Student: The target is 7,8-dihydroneopterin aldolase from an Oscillospiraceae bacterium.

Target sequence: MEECETMTSDRIIIKGLEIFAHHGVLPEEKRDGQYFYLDIELSVDLSAASVSDELGDTINYDEVCRIAGEVMTASVYDLIEKAAGEVCTALLKAFPTVEQVDLTLRKPSAPVCRKVDYAAVRLVRGRI

Starting nanobody, numbered sequentially along the chain: QVQLVESGGGSVQAGGSLRLSCAASGYDVIKMPMGWFRQAPGKEREGVAALFGLTDTTYYADSVKGRFTVSLDNAKNTVYLQMNSLKPEDTALYYCAAARGFGRLNIDPEEYDYWGQGTQVTVSA

This is the structural model for those sequences.
Amino acid sequence: MEECETMTSDRIIIKGLEIFAHHGVLPEEKRDGQYFYLDIELSVDLSAASVSDELGDTINYDEVCRIAGEVMTASVYDLIEKAAGEVCTALLKAFPTVEQVDLTLRKPSAPVCRKVDYAAVRLVRGRI
Amino acid sequence: QVQLVESGGGSVQAGGSLRLSCAASGYDVIKMPMGWFRQAPGKEREGVAALFGLTDTTYYADSVKGRFTVSLDNAKNTVYLQMNSLKPEDTALYYCAAARGFGRLNIDPEEYDYWGQGTQVTVSA
């Protein structure tokens, strides 16, 4: 418990990352695809980069977006929980200095019986 | 600029094994879709296997399933193709390739952006 309270408060934030992908249980979802949106917060110590102004002292936002997009499109999953989990795992693997990924995956065209703006899952994953 | 160098090719009798290596520089192989391809004389280049290291996803051509295994070593920035139970039909020039990104993991040569020069594998009857 005490260790969780010492995690850095610094965050890299990506909001509304749009990705076309085919996740879903329905055959038409897998065939036709739809847009998904990721909100990503990476817990990472930014103190060095905030002083040095060196790209090597931080995490490249463009690379985060590219990797998240690759993970979202490299496979087709039934559940957005699975897709979101894979993105979290991949980001932790790709960026060793990240302490935690807080990720929301939104599915605005979710096939539900009532009108919604979206269905979503939010995962918070740290290193094990 | 991503650069790829294959090694480990050679001659072996049918039923034998070889392990090919693809050493990369310029970017981390774990962060890219990586593929193995081959071209026999007079034939079109064909896909053999692919791997995306961040998700541990693999894809194999039907002709090599159960005999070939693709893997990576992130510390060495190297991708491997373990080829077991080799057949004369596996004789070809083998290439390593990487993609910037694409949809579902696949072995379509047109989806790959960076290529090595190849390593020769010869399997005698």
């Amino acid at each position: 418990m005490e260790e969780c309270e010492t995690m850095t408060s610094d965050r890299i934030i990506i909001k509304g990352l749009e990705i076309f992908a085919h996740h879903g249980v329905l055959p038409e979802e897998k065939r036709d695809g739809q847009y998904f949106y990721l909100d990503i917060e990476l817990s990472v110590d930014l103190s060095a980069a905030s002083v040095s102004d060196e790209l090597g002292d931080t995490i490249n936002y463009d690379e985060v977006c590219r990797i998240a997009g690759e993970v979202m499109t490299a496979s087709v999953y039934d559940l957005i929980e699975k897709a979101a989990g894979e993105v979290c795992t991949a980001l932790l693997k790709a960026f060793p200095t990240v302490e935690q990924v807080d990720l929301t995956l939104r599915k605005p065209s979710a096939p539900v019986c009532r009108k919604v703006d979206y269905a979503a899952v939010r995962l918070v994953r740290g290193r094990i | 600029q991503v650069q790829l160098v294959e090694s480990g090719g050679g001659s072996v009798q049918a039923g034998g094994s070889l392990r090919l290596s693809c050493a990369a520089s310029g970017y981390d192989v774990i962060k890219m879709p990586m593929g193995w391809f081959r071209q026999a004389p007079g034939k079109e280049r064909e896909g053999v296997a692919a791997l995306f290291g961040l998700t541990d996803t693999t894809y194999y051509a039907d002709s090599v399933k159960g005999r070939f295994t693709v893997s990576l070593d992130n510390a060495k920035n190297t991708v491997y193709l373990q080829m077991n139970s080799l057949k004369p039909e596996d004789t070809a020039l083998y290439y390593c390739a990487a993609a910037r990104g694409f949809g579902r993991l696949n072995i379509d040569p047109e989806e790959y952006d960076y290529w090595g020069q190849g390593t020769q594998v010869t399997v005698s009857a």

Tutor: All structures and binding effects here come from computation, not measurement.

Student: The first step changes the binder's Y to D at position 27 and L to G at position 54. What happens?

Tutor: The modelled interaction gets much weaker, so the starting design stays. Y27, in CDR1, hydrogen-bonds to and rests against the target's E63 and R66; aspartate holds no steady contact. L54, in CDR2, nestles among the target's I67, A90, K93 and A94; glycine only grazes T73 and A74 in an altered pose. Either loss could be responsible.

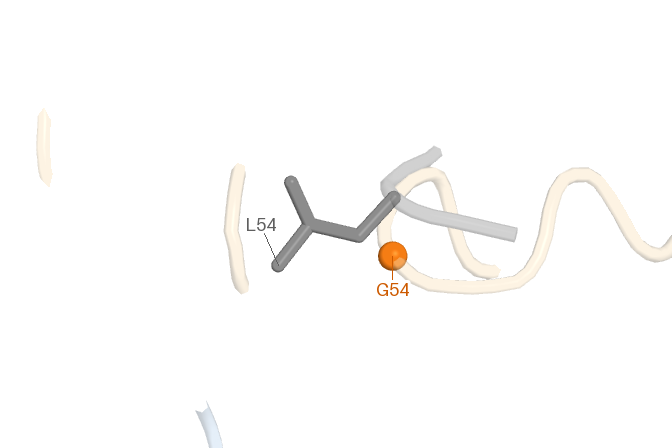
L to G at position 54, with the old binder overlaid on the new pose, the old side chain gray and the new residue orange; target residues, blue in close-ups, are too distant to draw. Only one of the repeated predictions is pictured each time, with dashes for its possible hydrogen bonds; the text follows the consensus of the predictions, so the two can differ.

Student: What about K to H at position 31, with R to L at position 104?

Tutor: That pair is predicted to impair binding and is dropped. Histidine still touches the target's I67 and A94 but lacks lysine's salt bridge to E63, a plausible cost. In CDR3, leucine keeps the backbone hydrogen bond to the target's T73 and adds contact with S75.

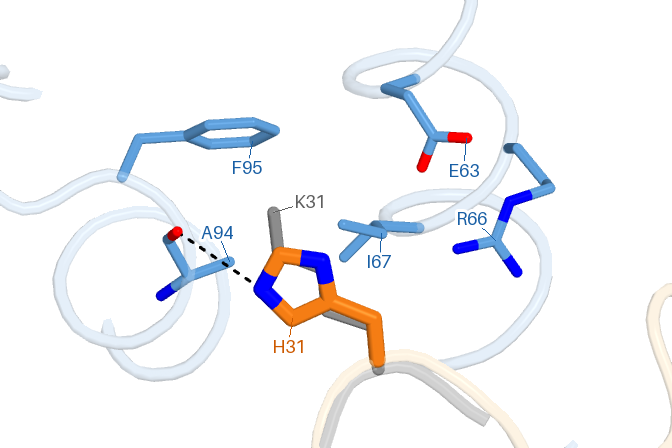
K to H at position 31, with target E63, R66, I67 and A94.

Student: And R to H at position 100, with R to I at position 104?

Tutor: Predicted binding is essentially unchanged, so we keep the starting design. Both CDR3 positions trade a backbone hydrogen bond for packing: H100 against the target's R66, and I104 against its A74. The gains and losses may cancel.

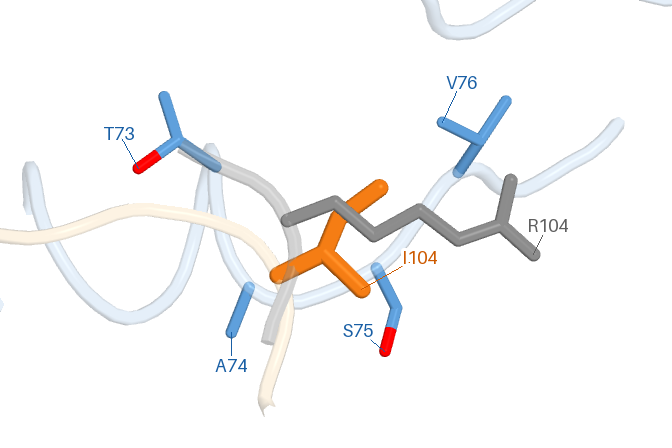
R to I at position 104, with target T73, A74, S75 and V76.

Student: F to M at position 102?

Tutor: It outperforms in silico and becomes the best design so far. Both residues hydrogen-bond through their backbone to the target's E70, so the contacts don't explain the gain.

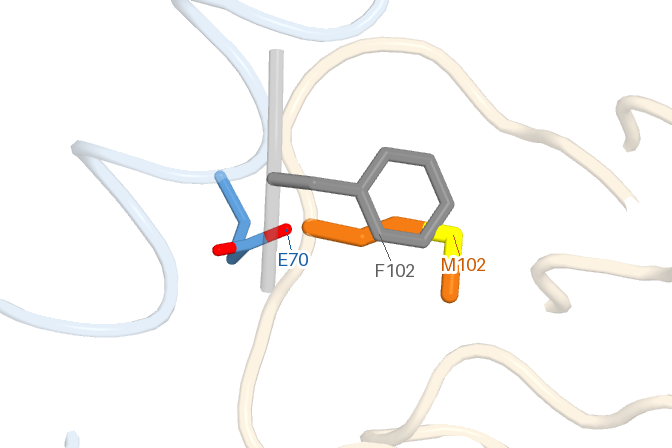
F to M at position 102, with target E70.

Student: Next comes K to L at position 31, with M to I at position 102.

Tutor: The modelled interaction gets weaker, and neither is kept. I102 preserves the bond to the target's E70. L31 still touches the target's A94 but gives up I67 and the E63 salt bridge. As with histidine, the missing charge may matter, though isoleucine could contribute.

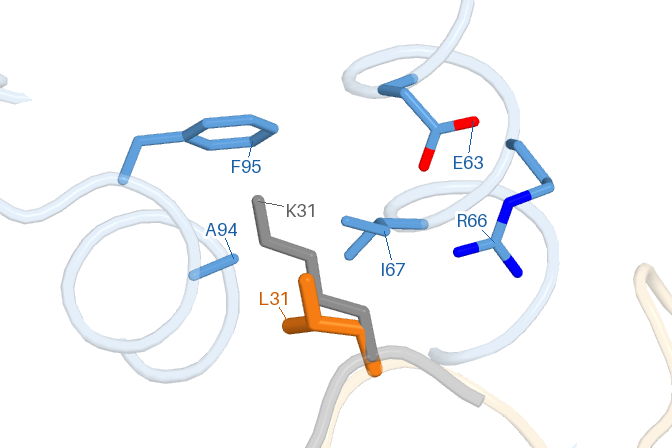
K to L at position 31, with target E63, R66, I67 and A94.

Student: How about T to I at position 55 and R to W at position 100?

Tutor: Together they are predicted to improve binding, giving a new best design so far. Isoleucine offers the target's V71 a more hydrophobic partner than threonine. Tryptophan lies against the target's R66, replacing a backbone hydrogen bond, and aromatic rings generally suit arginine. The binder's L105 also gains a backbone bond to the target's A74. Neither substitution can take sole credit.

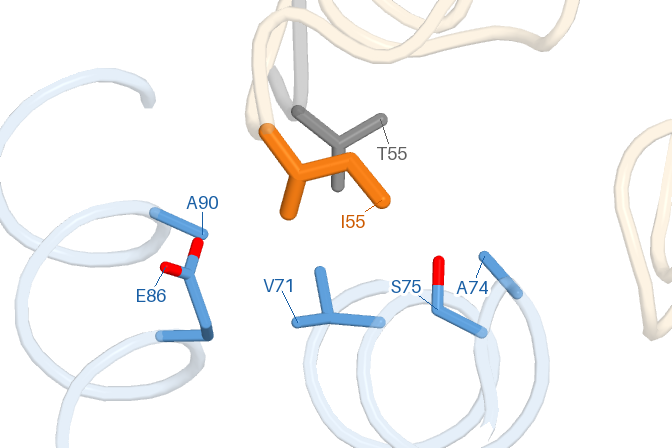
T to I at position 55, with target V71, A74 and A90.

Student: Then T to K at position 57, with L to F at position 105?

Tutor: The modelled interaction gets stronger, and both join the best design so far. T57 only brushes the target's S75, whereas the longer lysine hydrogen-bonds to it. F105 retains the backbone bond to the target's A74 and also presses against that residue. Either addition could help.

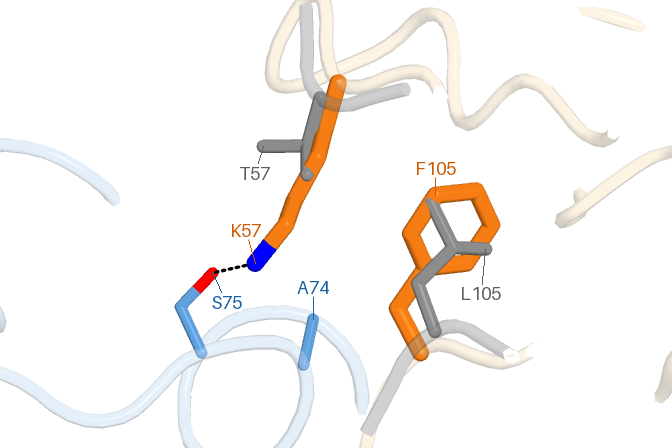
L to F at position 105 and T to K at position 57, with target A74 and S75.

Student: What do L to E at position 54 and K to H at position 57 do?

Tutor: They underperform badly in silico and are discarded. The binder can't be placed reliably, so its new contacts are unknown. Glutamate would bring charge into leucine's largely nonpolar site by the target's I67, A90 and A94, and histidine might not reach S75, but both explanations are inferences.

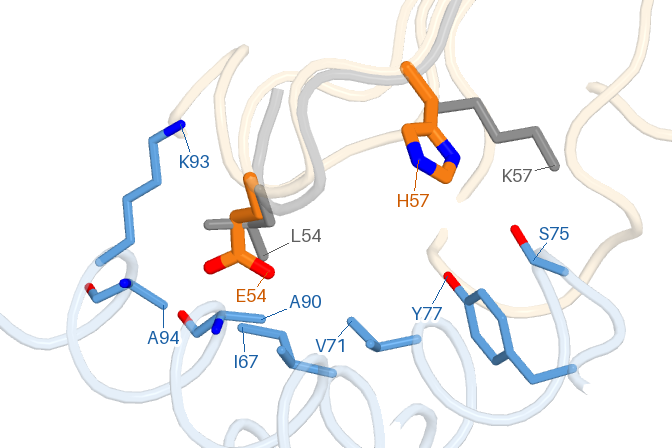
L to E at position 54 and K to H at position 57, overlaid on the earlier pose, with target I67, S75, A90, K93 and A94.

Student: Y to N at position 27, with F to L at position 105?

Tutor: Predicted binding falls sharply, so both are rejected. Asparagine hardly reaches tyrosine's partners, the target's E63 and R66, and L105 only skims the target's A74. The binder's I30 and G53 also lose hold of the target's K93. Removing both rings seems to loosen the interface widely.

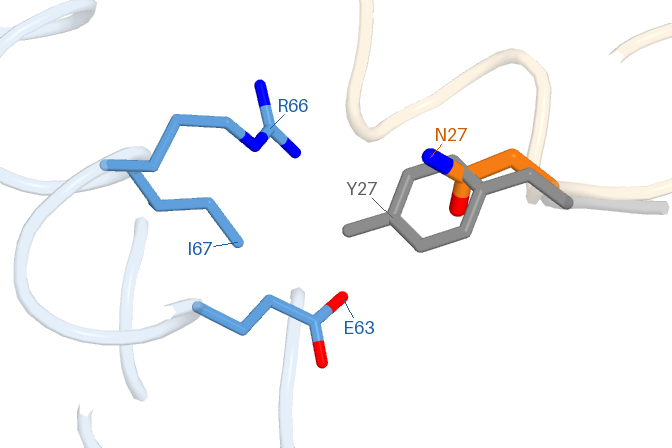
Y to N at position 27, with target E63, R66 and I67.

Student: And Y to R at position 27 alone?

Tutor: This is predicted to impair binding severely, and tyrosine stays. Arginine could in principle pair with the target's E63, yet it makes no lasting contact. This substitution isolates the position: with aspartate and asparagine also losing their grip, the site appears to need tyrosine's ring and hydrogen bonding.

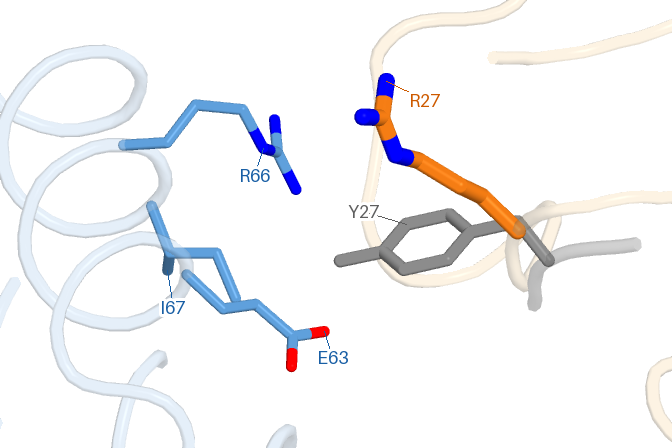
Y to R at position 27, with target E63, R66 and I67.

Student: R to M at position 104?

Tutor: It underperforms in silico and isn't kept. The backbone bond to the target's T73 gives way to faint contact with T73 and A74, although the binder's G103 now bonds to T73. The earlier isoleucine variant lost that bond with no net penalty, so the contacts don't fully explain this.

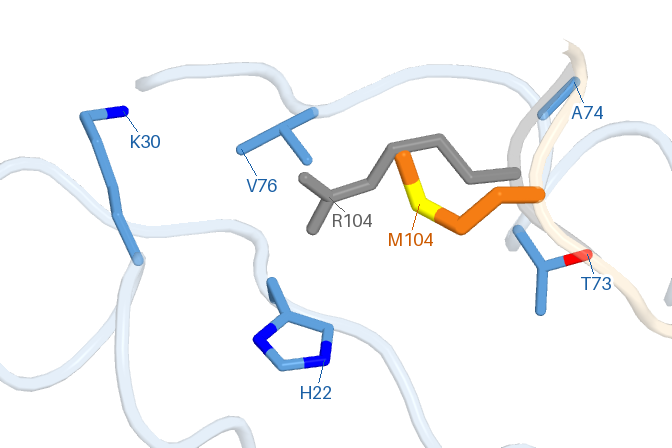
R to M at position 104, with target T73, A74 and V76.

Student: What if K to L at position 31 comes with F to L at position 105?

Tutor: The modelled interaction gets far weaker, so the best design so far stands. L31 touches the target's I67 and A94 but can't form the E63 salt bridge. L105 keeps the backbone bond to the target's A74 without phenylalanine's packing. Both losses may contribute.

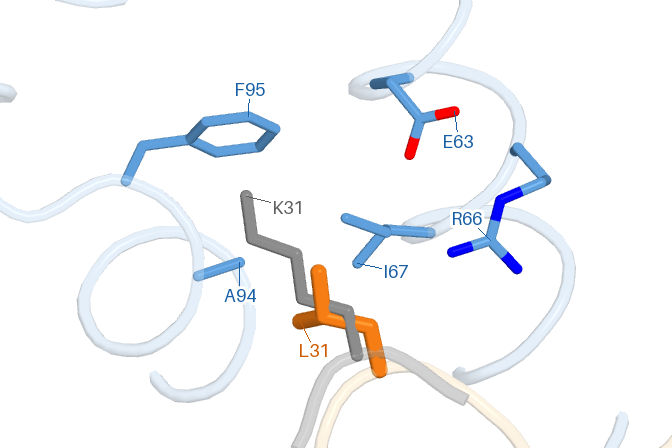
K to L at position 31, with target E63, R66, I67 and A94.

Student: F to M at position 52, with I to F at position 55?

Tutor: A large drop in binding is predicted, and we keep neither. F52 spans the target's E70, V71 and A74, whereas methionine misses V71. F55 touches both V71 and A74, but the binder's R104 loses its bond to the target's T73. Moving the ring may disturb the fit on this helix.

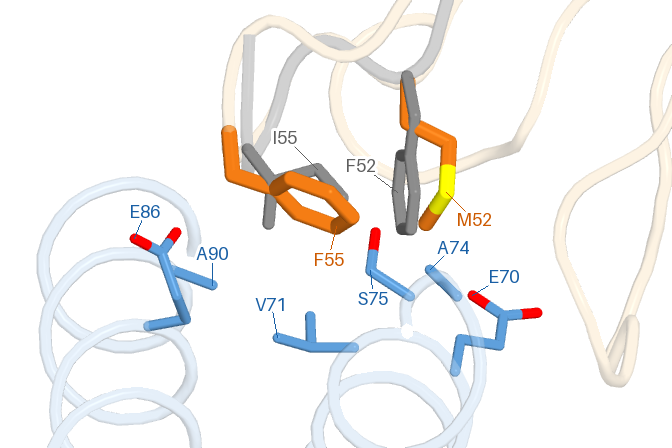
I to F at position 55 and F to M at position 52, with target E70, V71 and A74.

Student: I to V at position 55, with G to P at position 101?

Tutor: The pair underperforms heavily in silico and is set aside. Valine still meets the target's V71. Proline, which has no backbone NH, bonds to the target's R66 instead of glycine's partner E70, and the binder's M102 and R104 lose their backbone bonds too. Proline may distort CDR3, though valine's share is unknown.

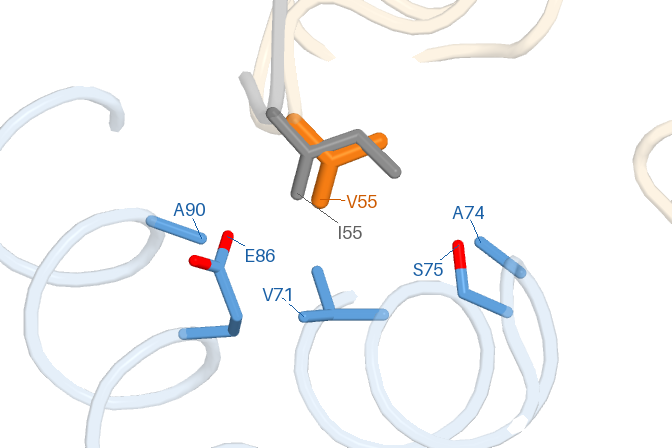
I to V at position 55, with target V71, A74 and A90.

Student: And W to D at position 100?

Tutor: That is predicted to impair binding, so tryptophan remains. Aspartate swaps packing for a salt bridge with the target's R66, but sits near its negatively charged E70. The binder's G101 and M102 both lose their bonds to E70, suggesting that repulsion outweighs the new bridge.

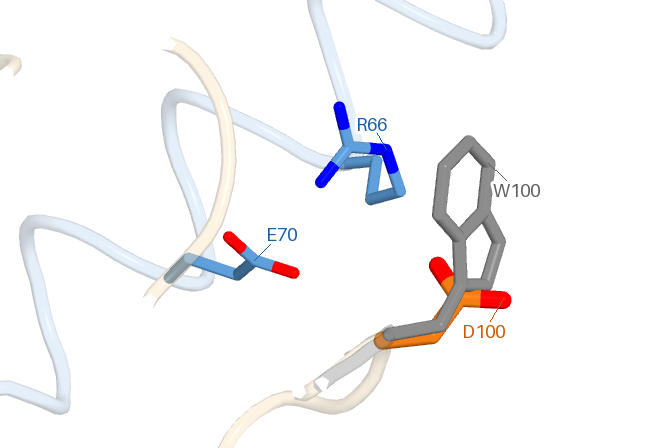
W to D at position 100, with target R66 and E70.

Student: Which design is best overall?

Tutor: The one carrying I55, K57, W100, M102 and F105. Its predicted binding is far better than the starting design's, with a confidently modelled interface.

Final sequence: QVQLVESGGGSVQAGGSLRLSCAASGYDVIKMPMGWFRQAPGKEREGVAALFGLIDKTYYADSVKGRFTVSLDNAKNTVYLQMNSLKPEDTALYYCAAAWGMGRFNIDPEEYDYWGQGTQVTVSA

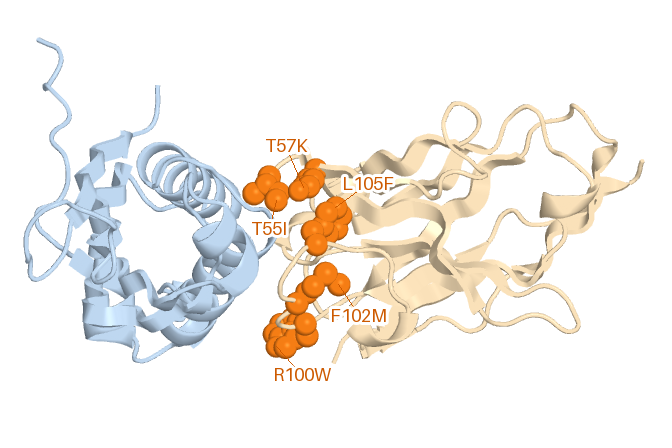
The final complex, with the target pale blue, the binder pale orange and side chains that differ from the start as orange spheres.

Student: So what does this target want from a binder?

Tutor: The predictions favor tyrosine at binder position 27 against the target's E63 and R66, a positive K31 for E63, and a ring such as W100 against R66. They favor hydrophobic F52, L54 and I55 over the target's helical patch of I67, V71, A74, A90 and A94, with D56 pairing with the target's K93 and K57 reaching S75.

In CDR3, they favor G101, M102, R104 and F105, whose backbones bond to the target's E70, T73 and A74. Support is most direct for Y27, W100, M102 and R104, where single substitutions allow comparison.

They disfavor replacing Y27 or putting an acid at position 100, near the target's E70. On evidence from paired substitutions, they also disfavor losing the charge at 31, the rings at 52 and 105 or the leucine at 54, and placing proline at 101.